Target, the Paraglomus protein 2216_t:CDS:1 (possibly a single domain of it): MTSFSKEEDERIIELVKKYKHDYKKIAAVMRNSRNAKQLRERYTNHLADGIKLGEFTPEEEKTFWKLFHLHNSARSRWKLIADEMEGRTALQVRNYYYNYQRKSARRIKKQMGLATILN

Starting minibinder: QEDDDDDDEDDLKAAIEHAVKLMEEMEEIMKELEKSPLSPEQKLEIYKDIIKFMMNVFKELKSFLSN

Predicted complex (target, then binder):
């Protein structure tokens, strides 16, 4: 369980302002209650300014698919895509793709249900 | 560096877990299809869609492992 409290989040935001993105230093200042990787992931995916809320717009979906095919086998694929999508995190990009695949699976089940009804 | 390697490991773990969940969902759909009152021809078309979906999931997982 790695949930962050509101107080931890506020502290992380403050320390990023002071120490920029030196997460090893920030971790030490926080008495190593979280390691640098945990702090970086928390900040970049949840706390940074300008993170958009909500689902991808149609324009964002078009951009995602262009970048997805461009970065086909690249290491850190989700990060590379997110870096080119204003206000979107690597986590949001990955979640969009995985949700797209889950929707595709549900469409198969829906088609089976529709075929049953139309009989 | 070390953090980057951990991120790639996390991405691989997420890809495997996601693929497993998709395969489990396809298995449940196949169970429902077997019990369905659909004609044999209708069942065949849905089985083809399931197989194509599963092959695509495997192909994408393979690209992760080929890094």
């Amino acid at each position: 369980m790695t949930s962050f409290s509101k107080e931890e989040d506020e502290r992380i935001i403050e320390l990023v302002k002071k120490y920029k993105h030196d997460y090893k230093k920030i971790a030490a200042v926080m008495r190593n209650s979280r390691n640098a990787k945990q702090l970086r992931e928390r900040y970049t995916n949840h706390l940074a300014d300008g993170i958009k809320l909500g689902e991808f717009t149609p324009e964002e979906e078009k951009t995602f698919w262009k970048l997805f095919h461009l970065h086909n086998s690249a290491r850190s694929r989700w990060k590379l895509i997110a870096d080119e999508m204003e206000g979107r995190t690597a986590l949001q990009v990955r979640n969009y793709y995985y949700n797209y695949q889950r929707k595709s699976a549900r469409r198969i089940k829906k088609q089976m249900g529709l075929a049953t009804i139309l009989n | 560096q070390e953090d980057d390697d951990d991120d790639d490991e996390d991405d691989l773990k997420a890809a495997i877990e996601h693929a497993v969940k998709l395969m489990e969902e396809m298995e449940e759909i196949m169970k429902e299809l077997e019990k369905s009152p659909l004609s044999p021809e209708q069942k065949l078309e849905i089985y083809k869609d399931i197989i194509k979906f599963m092959m695509n999931v495997f192909k994408e997982l393979k690209s992760f492992l080929s890094n």

The site is largely helical and rich in basic residues. The binder has two helices, and the acidic start of helix 1 faces target Lys37, Arg40, Arg75 and Arg94. The rest of helix 1, the connecting loop and helix 2 follow the target from Tyr97 to Asn119.

All structures and effects described here are computational predictions, untested by experiment. Each mutant is built on and compared with the parent sequence, meaning the best design at that point.

## Mutant 1

Variant Asp11Glu/Glu60Asn has a predicted affinity similar to that of the parent sequence, which is retained. Binder Glu11 preserves the salt bridge to target Arg94. Binder Asn60 still hydrogen-bonds to target Tyr97, although it no longer rests against that residue.

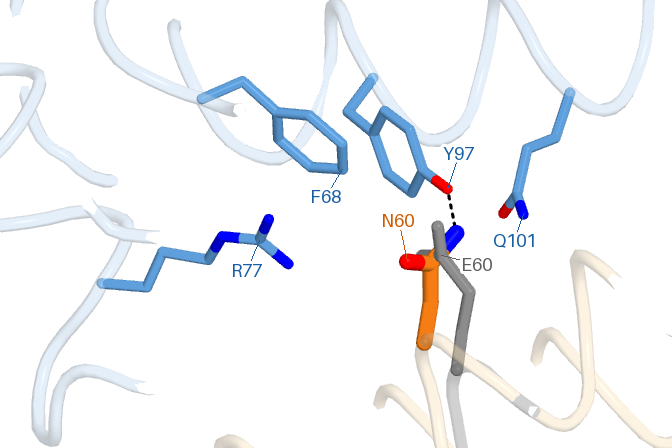
Glu60Asn near target Phe68, Arg77, Tyr97 and Gln101, with the old side chain gray, the new one orange and target residues blue. Each close-up shows one of several predicted models, with close polar atoms joined by dashes; the discussion ignores those that don't recur across predictions.

## Mutant 2

Asp8Ile/Glu32Leu is predicted to be neutral for binding and is not kept. These helix 1 positions give up salt bridges to target Arg75 and Lys109 but still lie against target Arg75 and Met112, respectively. Either the bridges contribute little or nonpolar contact compensates.

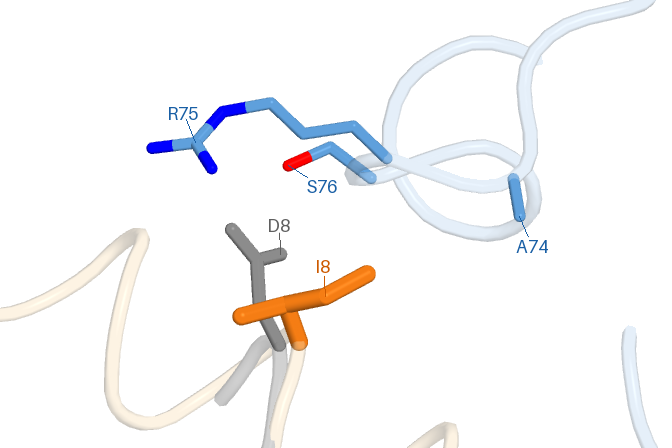
Asp8Ile beside target Ala74, Arg75 and Ser76.

## Mutant 3

Carrying Asp10Arg/Ile29His, the binder is expected to bind worse than the parent sequence, which stands. Binder His29 adds contact with target Ile108 and a hydrogen bond to the target Ala105 backbone. However, binder positions 10 and 5 lose their salt bridges to target Lys37 and Arg75. Reversing a charge near a lysine plausibly hurts, although neither substitution is tested alone.

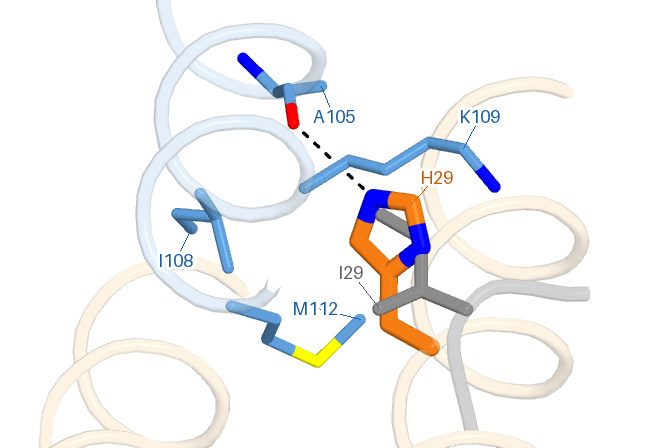
Ile29His among target Ala105, Ile108, Lys109 and Met112.

## Mutant 4

Asp5Trp/Ile29Trp is likely neutral for binding, according to the model, and is set aside. Binder Trp5 trades the salt bridge to target Arg75 for contact with target Tyr23, Ala36, Lys37 and Arg40, while binder Trp29 additionally reaches target Ala105. Binder Leu22 and Leu38 lose contact with target Gln101 and Thr116, perhaps offsetting these gains.

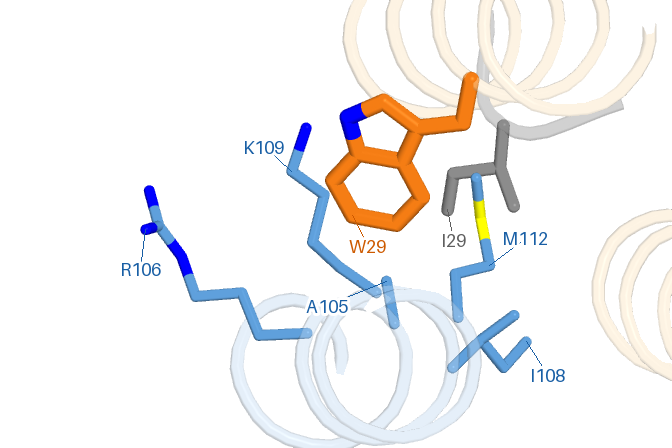
Ile29Trp with target Ala105, Ile108, Lys109 and Met112.

## Mutant 5

The computed effect of Asp3Glu/Glu60Thr on binding is neutral, leaving the parent sequence unchanged. The longer binder Glu3 settles against target Arg40, and binder Thr60 maintains both packing and hydrogen bonding with target Tyr97. A new hydrogen bond from binder Ser63 to target Arg77 brings no evident net benefit.

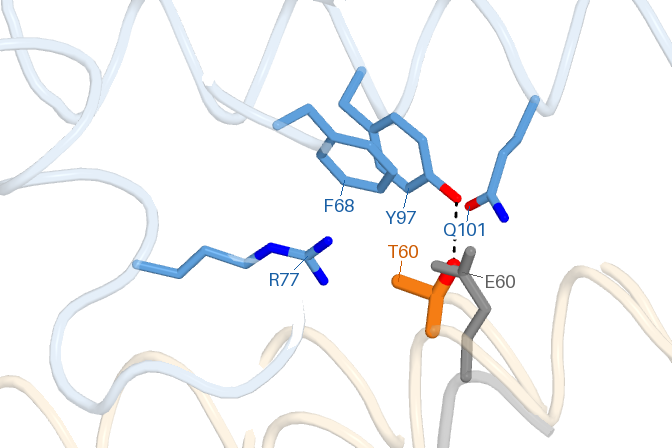
Glu60Thr near target Phe68, Arg77, Tyr97 and Gln101.

## Mutant 6

Variant His18Tyr/Phe64Met has lower predicted affinity than the parent sequence and is discarded. Binder His18, midway along helix 1, lies against target Tyr98 and Gln101 and hydrogen-bonds to the latter. Tyrosine contacts target Tyr98 and Arg102 instead, without that bond. Binder Met64 loses a marginal contact with target Trp78, and the hydrogen bond from binder Glu60 to target Tyr97 also disappears.

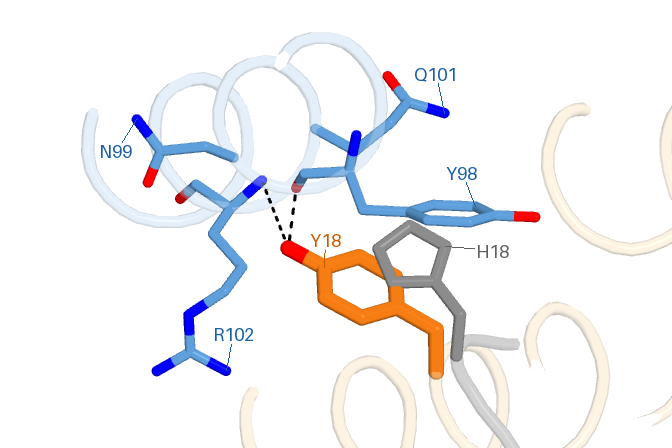
His18Tyr beside target Tyr98, Asn99, Gln101 and Arg102.

## Mutant 7

With Glu32Ala/Gln42Lys, the binder is modelled to bind like the parent sequence, which is retained. Binder Ala32 still touches target Met112 but cannot pair with target Lys109, and binder Lys42 in helix 2 loses the hydrogen bond to target Asn119. Both polar interactions appear dispensable.

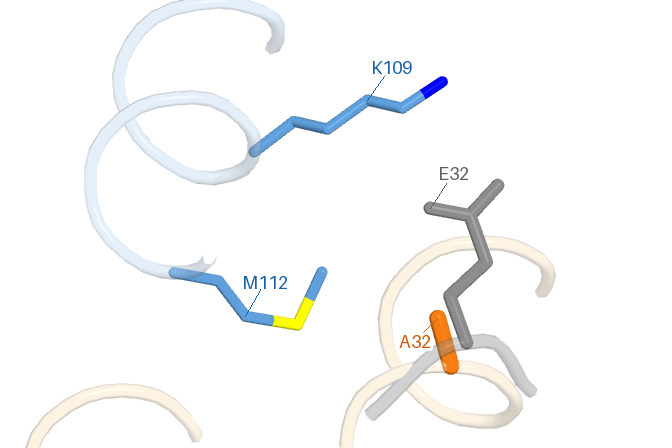
Glu32Ala next to target Lys109 and Met112.

## Mutant 8

Glu25Lys/Glu32Lys is neutral for predicted binding and is not adopted. Binder position 25 goes from grazing target Ala105 and Arg106 to making no stable contact. Binder Lys32 stays against target Met112 but replaces the salt bridge to target Lys109 with a like-charge approach, suggesting that charge matters little here.

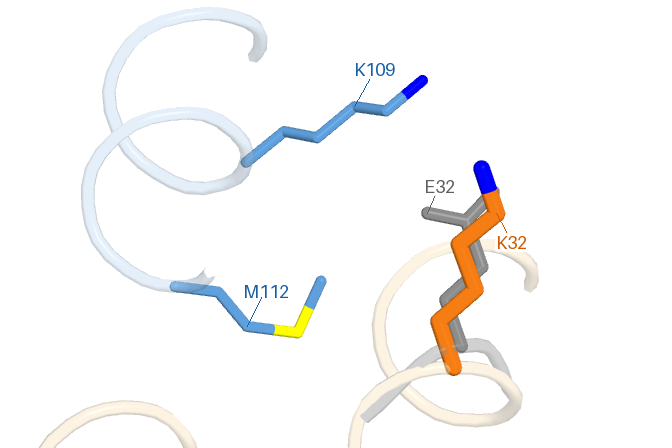
Glu32Lys next to target Lys109 and Met112.

## Mutant 9

Met26Lys/Leu38Tyr is predicted to be strongly detrimental to binding and is rejected. In the parent sequence, Met26 rests on target Ala105, and loop residue Leu38 on target Ala115 and Thr116. The mutant cannot be placed reliably on the target, so its contacts are unknown. Burying a charge or crowding the loop with a larger ring could each be responsible.

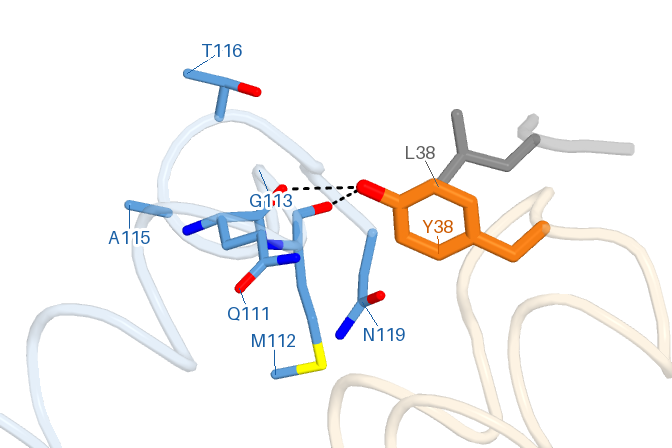
Leu38Tyr with target Met112, Ala115, Thr116 and Asn119.

## Mutant 10

The modelled effect of His18Leu/Asn67Glu is a reduction in binding, so the parent sequence stands. Binder Leu18 fits against target Tyr98, Gln101 and Arg102, but its side chain cannot hydrogen-bond. The binder's terminal residue loses only a faint contact with target Ser73. As in mutant 6, the bond from binder Glu60 to target Tyr97 is also lost. Together, the two mutants suggest that packing does not replace histidine's hydrogen bond, though neither isolates it.

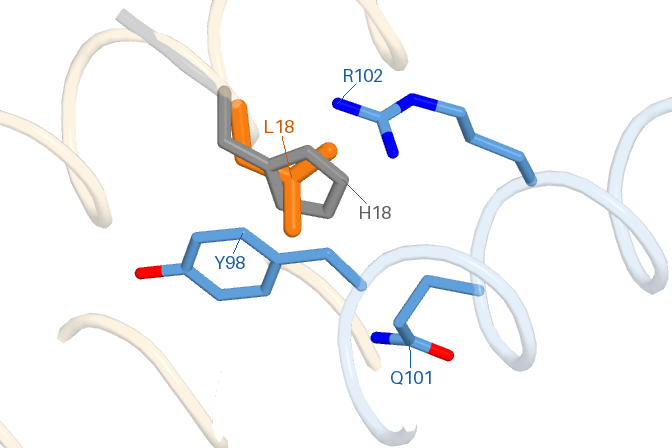
His18Leu beside target Tyr98, Gln101 and Arg102.

## Mutant 11

Variant Asp6Glu/Glu60Thr roughly matches the parent sequence in computed affinity and is not kept. Binder Glu6 and Thr60 preserve the contacts with target Lys37 and Tyr97. Binder Glu2 and Asp3 gain salt bridges to target Lys24 and Arg40, so extra ion pairs near the binder's N-terminus seem to add little.

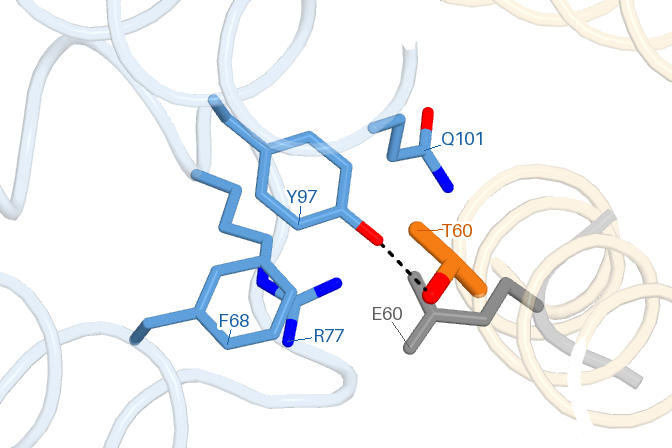
Glu60Thr with target Phe68, Arg77, Tyr97 and Gln101.

## Mutant 12

Asp8Leu/Ala15Pro is expected to be neutral for binding, and the parent sequence remains. Binder Leu8 loses the salt bridge to target Arg75 and only brushes it, while binder position 15 stays in marginal contact with target Tyr98. Binder Asp5 and Asp7 lose their salt bridges as binder Asp11 gains one to target Lys37. Proline often distorts helices, which may explain this rearrangement.

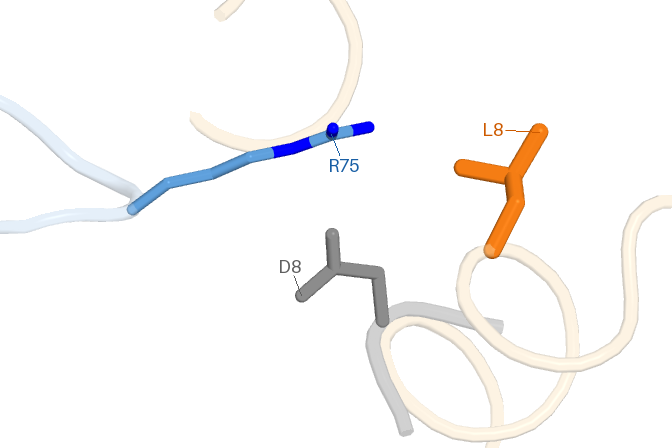
Asp8Leu near target Arg75, with the old binder superimposed on the new pose.

## Mutant 13

Carrying Gln42Asn/Phe53Tyr, the binder is predicted to bind worse than the parent sequence, and both substitutions are dropped. Binder Asn42 loses the hydrogen bond to target Asn119, a loss tolerated in mutant 7. Binder Tyr53 in helix 2 stays against target Ser104, Ala105 and Ile108 and adds a hydrogen bond to the target Gln101 backbone. The contacts do not explain the decline, though partly burying a hydroxyl may carry a cost.

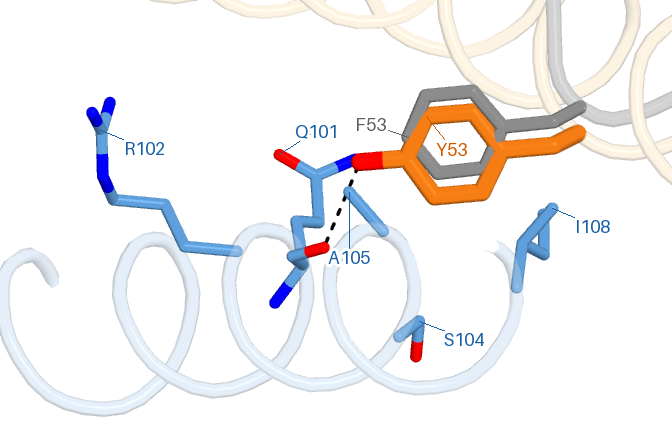
Phe53Tyr among target Gln101, Ser104, Ala105 and Ile108.

## Mutant 14

Asp8Ile/Ile29Leu is likely beneficial for binding, according to the model, and this mutant becomes the parent sequence. Binder Ile8 keeps contact with target Arg75 without the salt bridge. Binder Leu29 reaches target Ile108 as well as Lys109 and Met112. Elsewhere, binder Asp3 pairs with target Arg40, and binder Glu60 exchanges its hydrogen bond to target Tyr97 for a salt bridge to target Arg77.

Asp8Ile also occurs in the neutral mutant 2, which points tentatively to binder Leu29. Leucine favors helices and may suit this nonpolar patch better than polar histidine or bulky tryptophan.

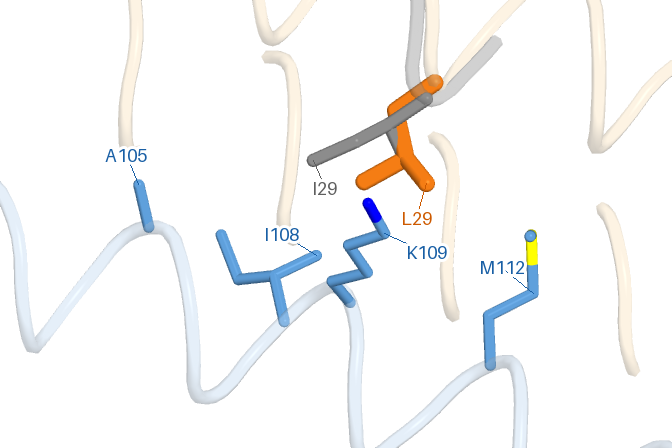
Ile29Leu among target Ala105, Ile108, Lys109 and Met112.

## Mutant 15

The predicted effect of Gln1Ser/Ser63Ile on binding is an improvement, and both substitutions join the parent sequence. Binder position 1 has no stable target contact before or after. Near the end of helix 2, binder Ser63 only grazes target Asn72, whereas isoleucine sits against both Asn72 and Ser73 in that target loop. This added packing is the likelier source of the gain, which comes despite binder Asp5 losing its salt bridge to target Arg75.

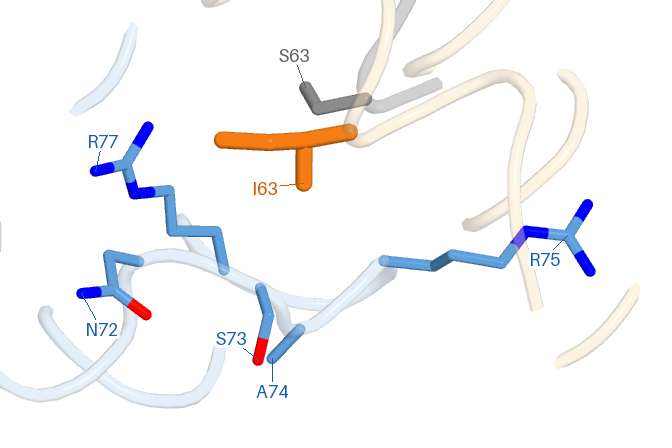
Ser63Ile beside target Asn72, Ser73, Ala74, Arg75 and Arg77.

## Mutant 16

Variant Asp7Glu/Ser36Thr shows decreased computed affinity relative to the parent sequence and is discarded. Binder Asp7 forms a salt bridge with target Arg40, despite lying near target Glu41. Glutamate loses that bridge and only skims target Lys79. New contact between binder loop residue Thr36 and target Thr116 apparently does not compensate.

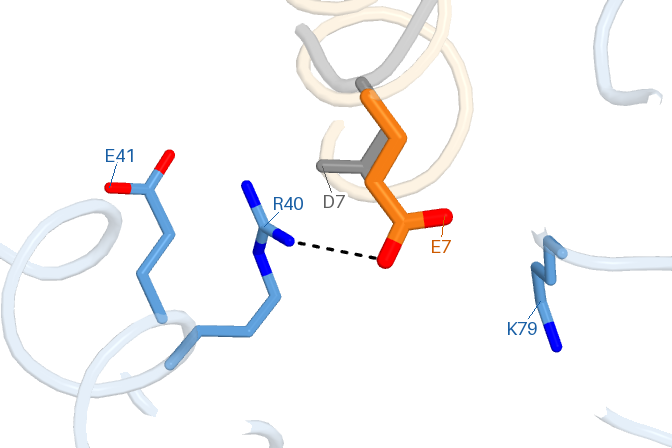
Asp7Glu near target Arg40, Glu41 and Lys79.

## Mutant 17

Asp7Glu/Ile51Glu is unfavorable for predicted binding and is not kept. Binder Glu7 again leaves target Arg40, now resting against target Lys79. Binder position 51 makes no persistent target contact in either form, although a charge there could affect the fold. The repeated decline suggests that binder position 7 depends on side-chain length as well as charge.

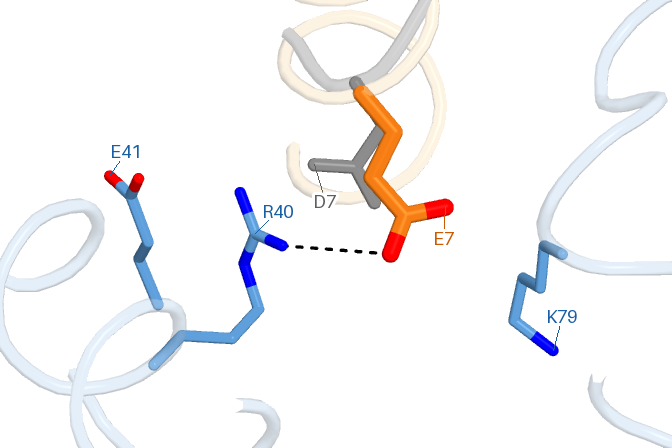
Asp7Glu with target Arg40, Glu41 and Lys79.

## Mutant 18

Gln42Glu/Ile50Ser is expected to be detrimental to binding, so the parent sequence is retained. Binder position 42 loses faint contacts with target Ala115 and Asn119, while binder position 50 remains at the fringe of target Ile108. These small changes do not account for the result. Serine may instead weaken helix 2 or its packing within the binder.

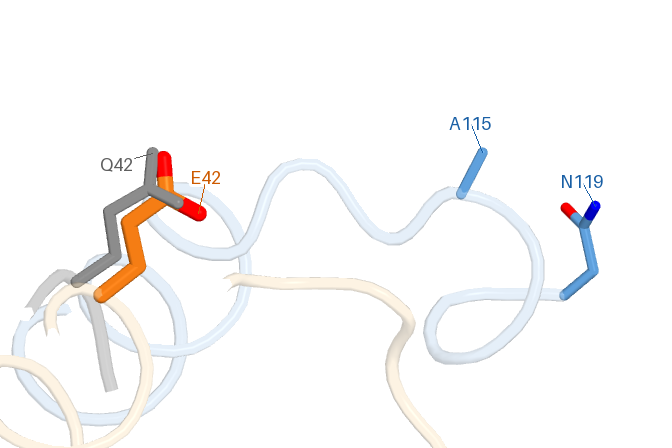
Gln42Glu near target Ala115 and Asn119.

## Final design and target preferences

The best design carries Gln1Ser/Asp8Ile/Ile29Leu/Ser63Ile, from mutants 14 and 15. It is predicted to bind far better than the starting design, and its interface is modelled with confidence.

Final sequence: SEDDDDDIEDDLKAAIEHAVKLMEEMEELMKELEKSPLSPEQKLEIYKDIIKFMMNVFKELKIFLSN

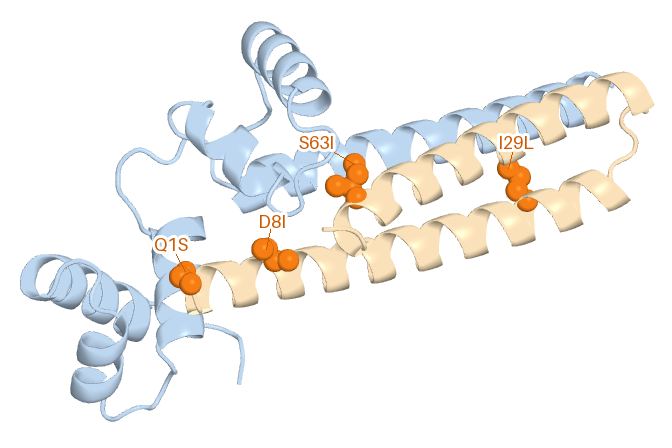
The final complex, with the target pale blue, the binder pale orange and side chains that differ from the start as orange spheres.

The predictions favor a binder with a nonpolar central face. Binder Met26, Leu29, Leu33, Leu38, Ile46 and Phe53 cover the target helix around Ala105, Ile108, Met112 and Ala115, while binder Ile63 adds packing at the target Asn72 and Ser73 loop. They also favor a few well-placed polar groups: aspartate at binder position 7 for target Arg40, acids at binder positions 10 and 11 for target Lys37 and Arg94, and histidine at binder position 18 for target Gln101. Binder positions 8, 32 and 60 accept varied side chains, and more salt bridges do not by themselves improve predicted binding.

Because substitutions come in pairs, their individual roles remain inferences. With that caveat, the predictions argue most strongly against combining a charge at binder position 26 with a bulky ring at 38. They also favor avoiding a longer acid at binder position 7, a positive charge at 10, replacement of histidine at 18, and hydroxyl-bearing side chains at 50 and 53.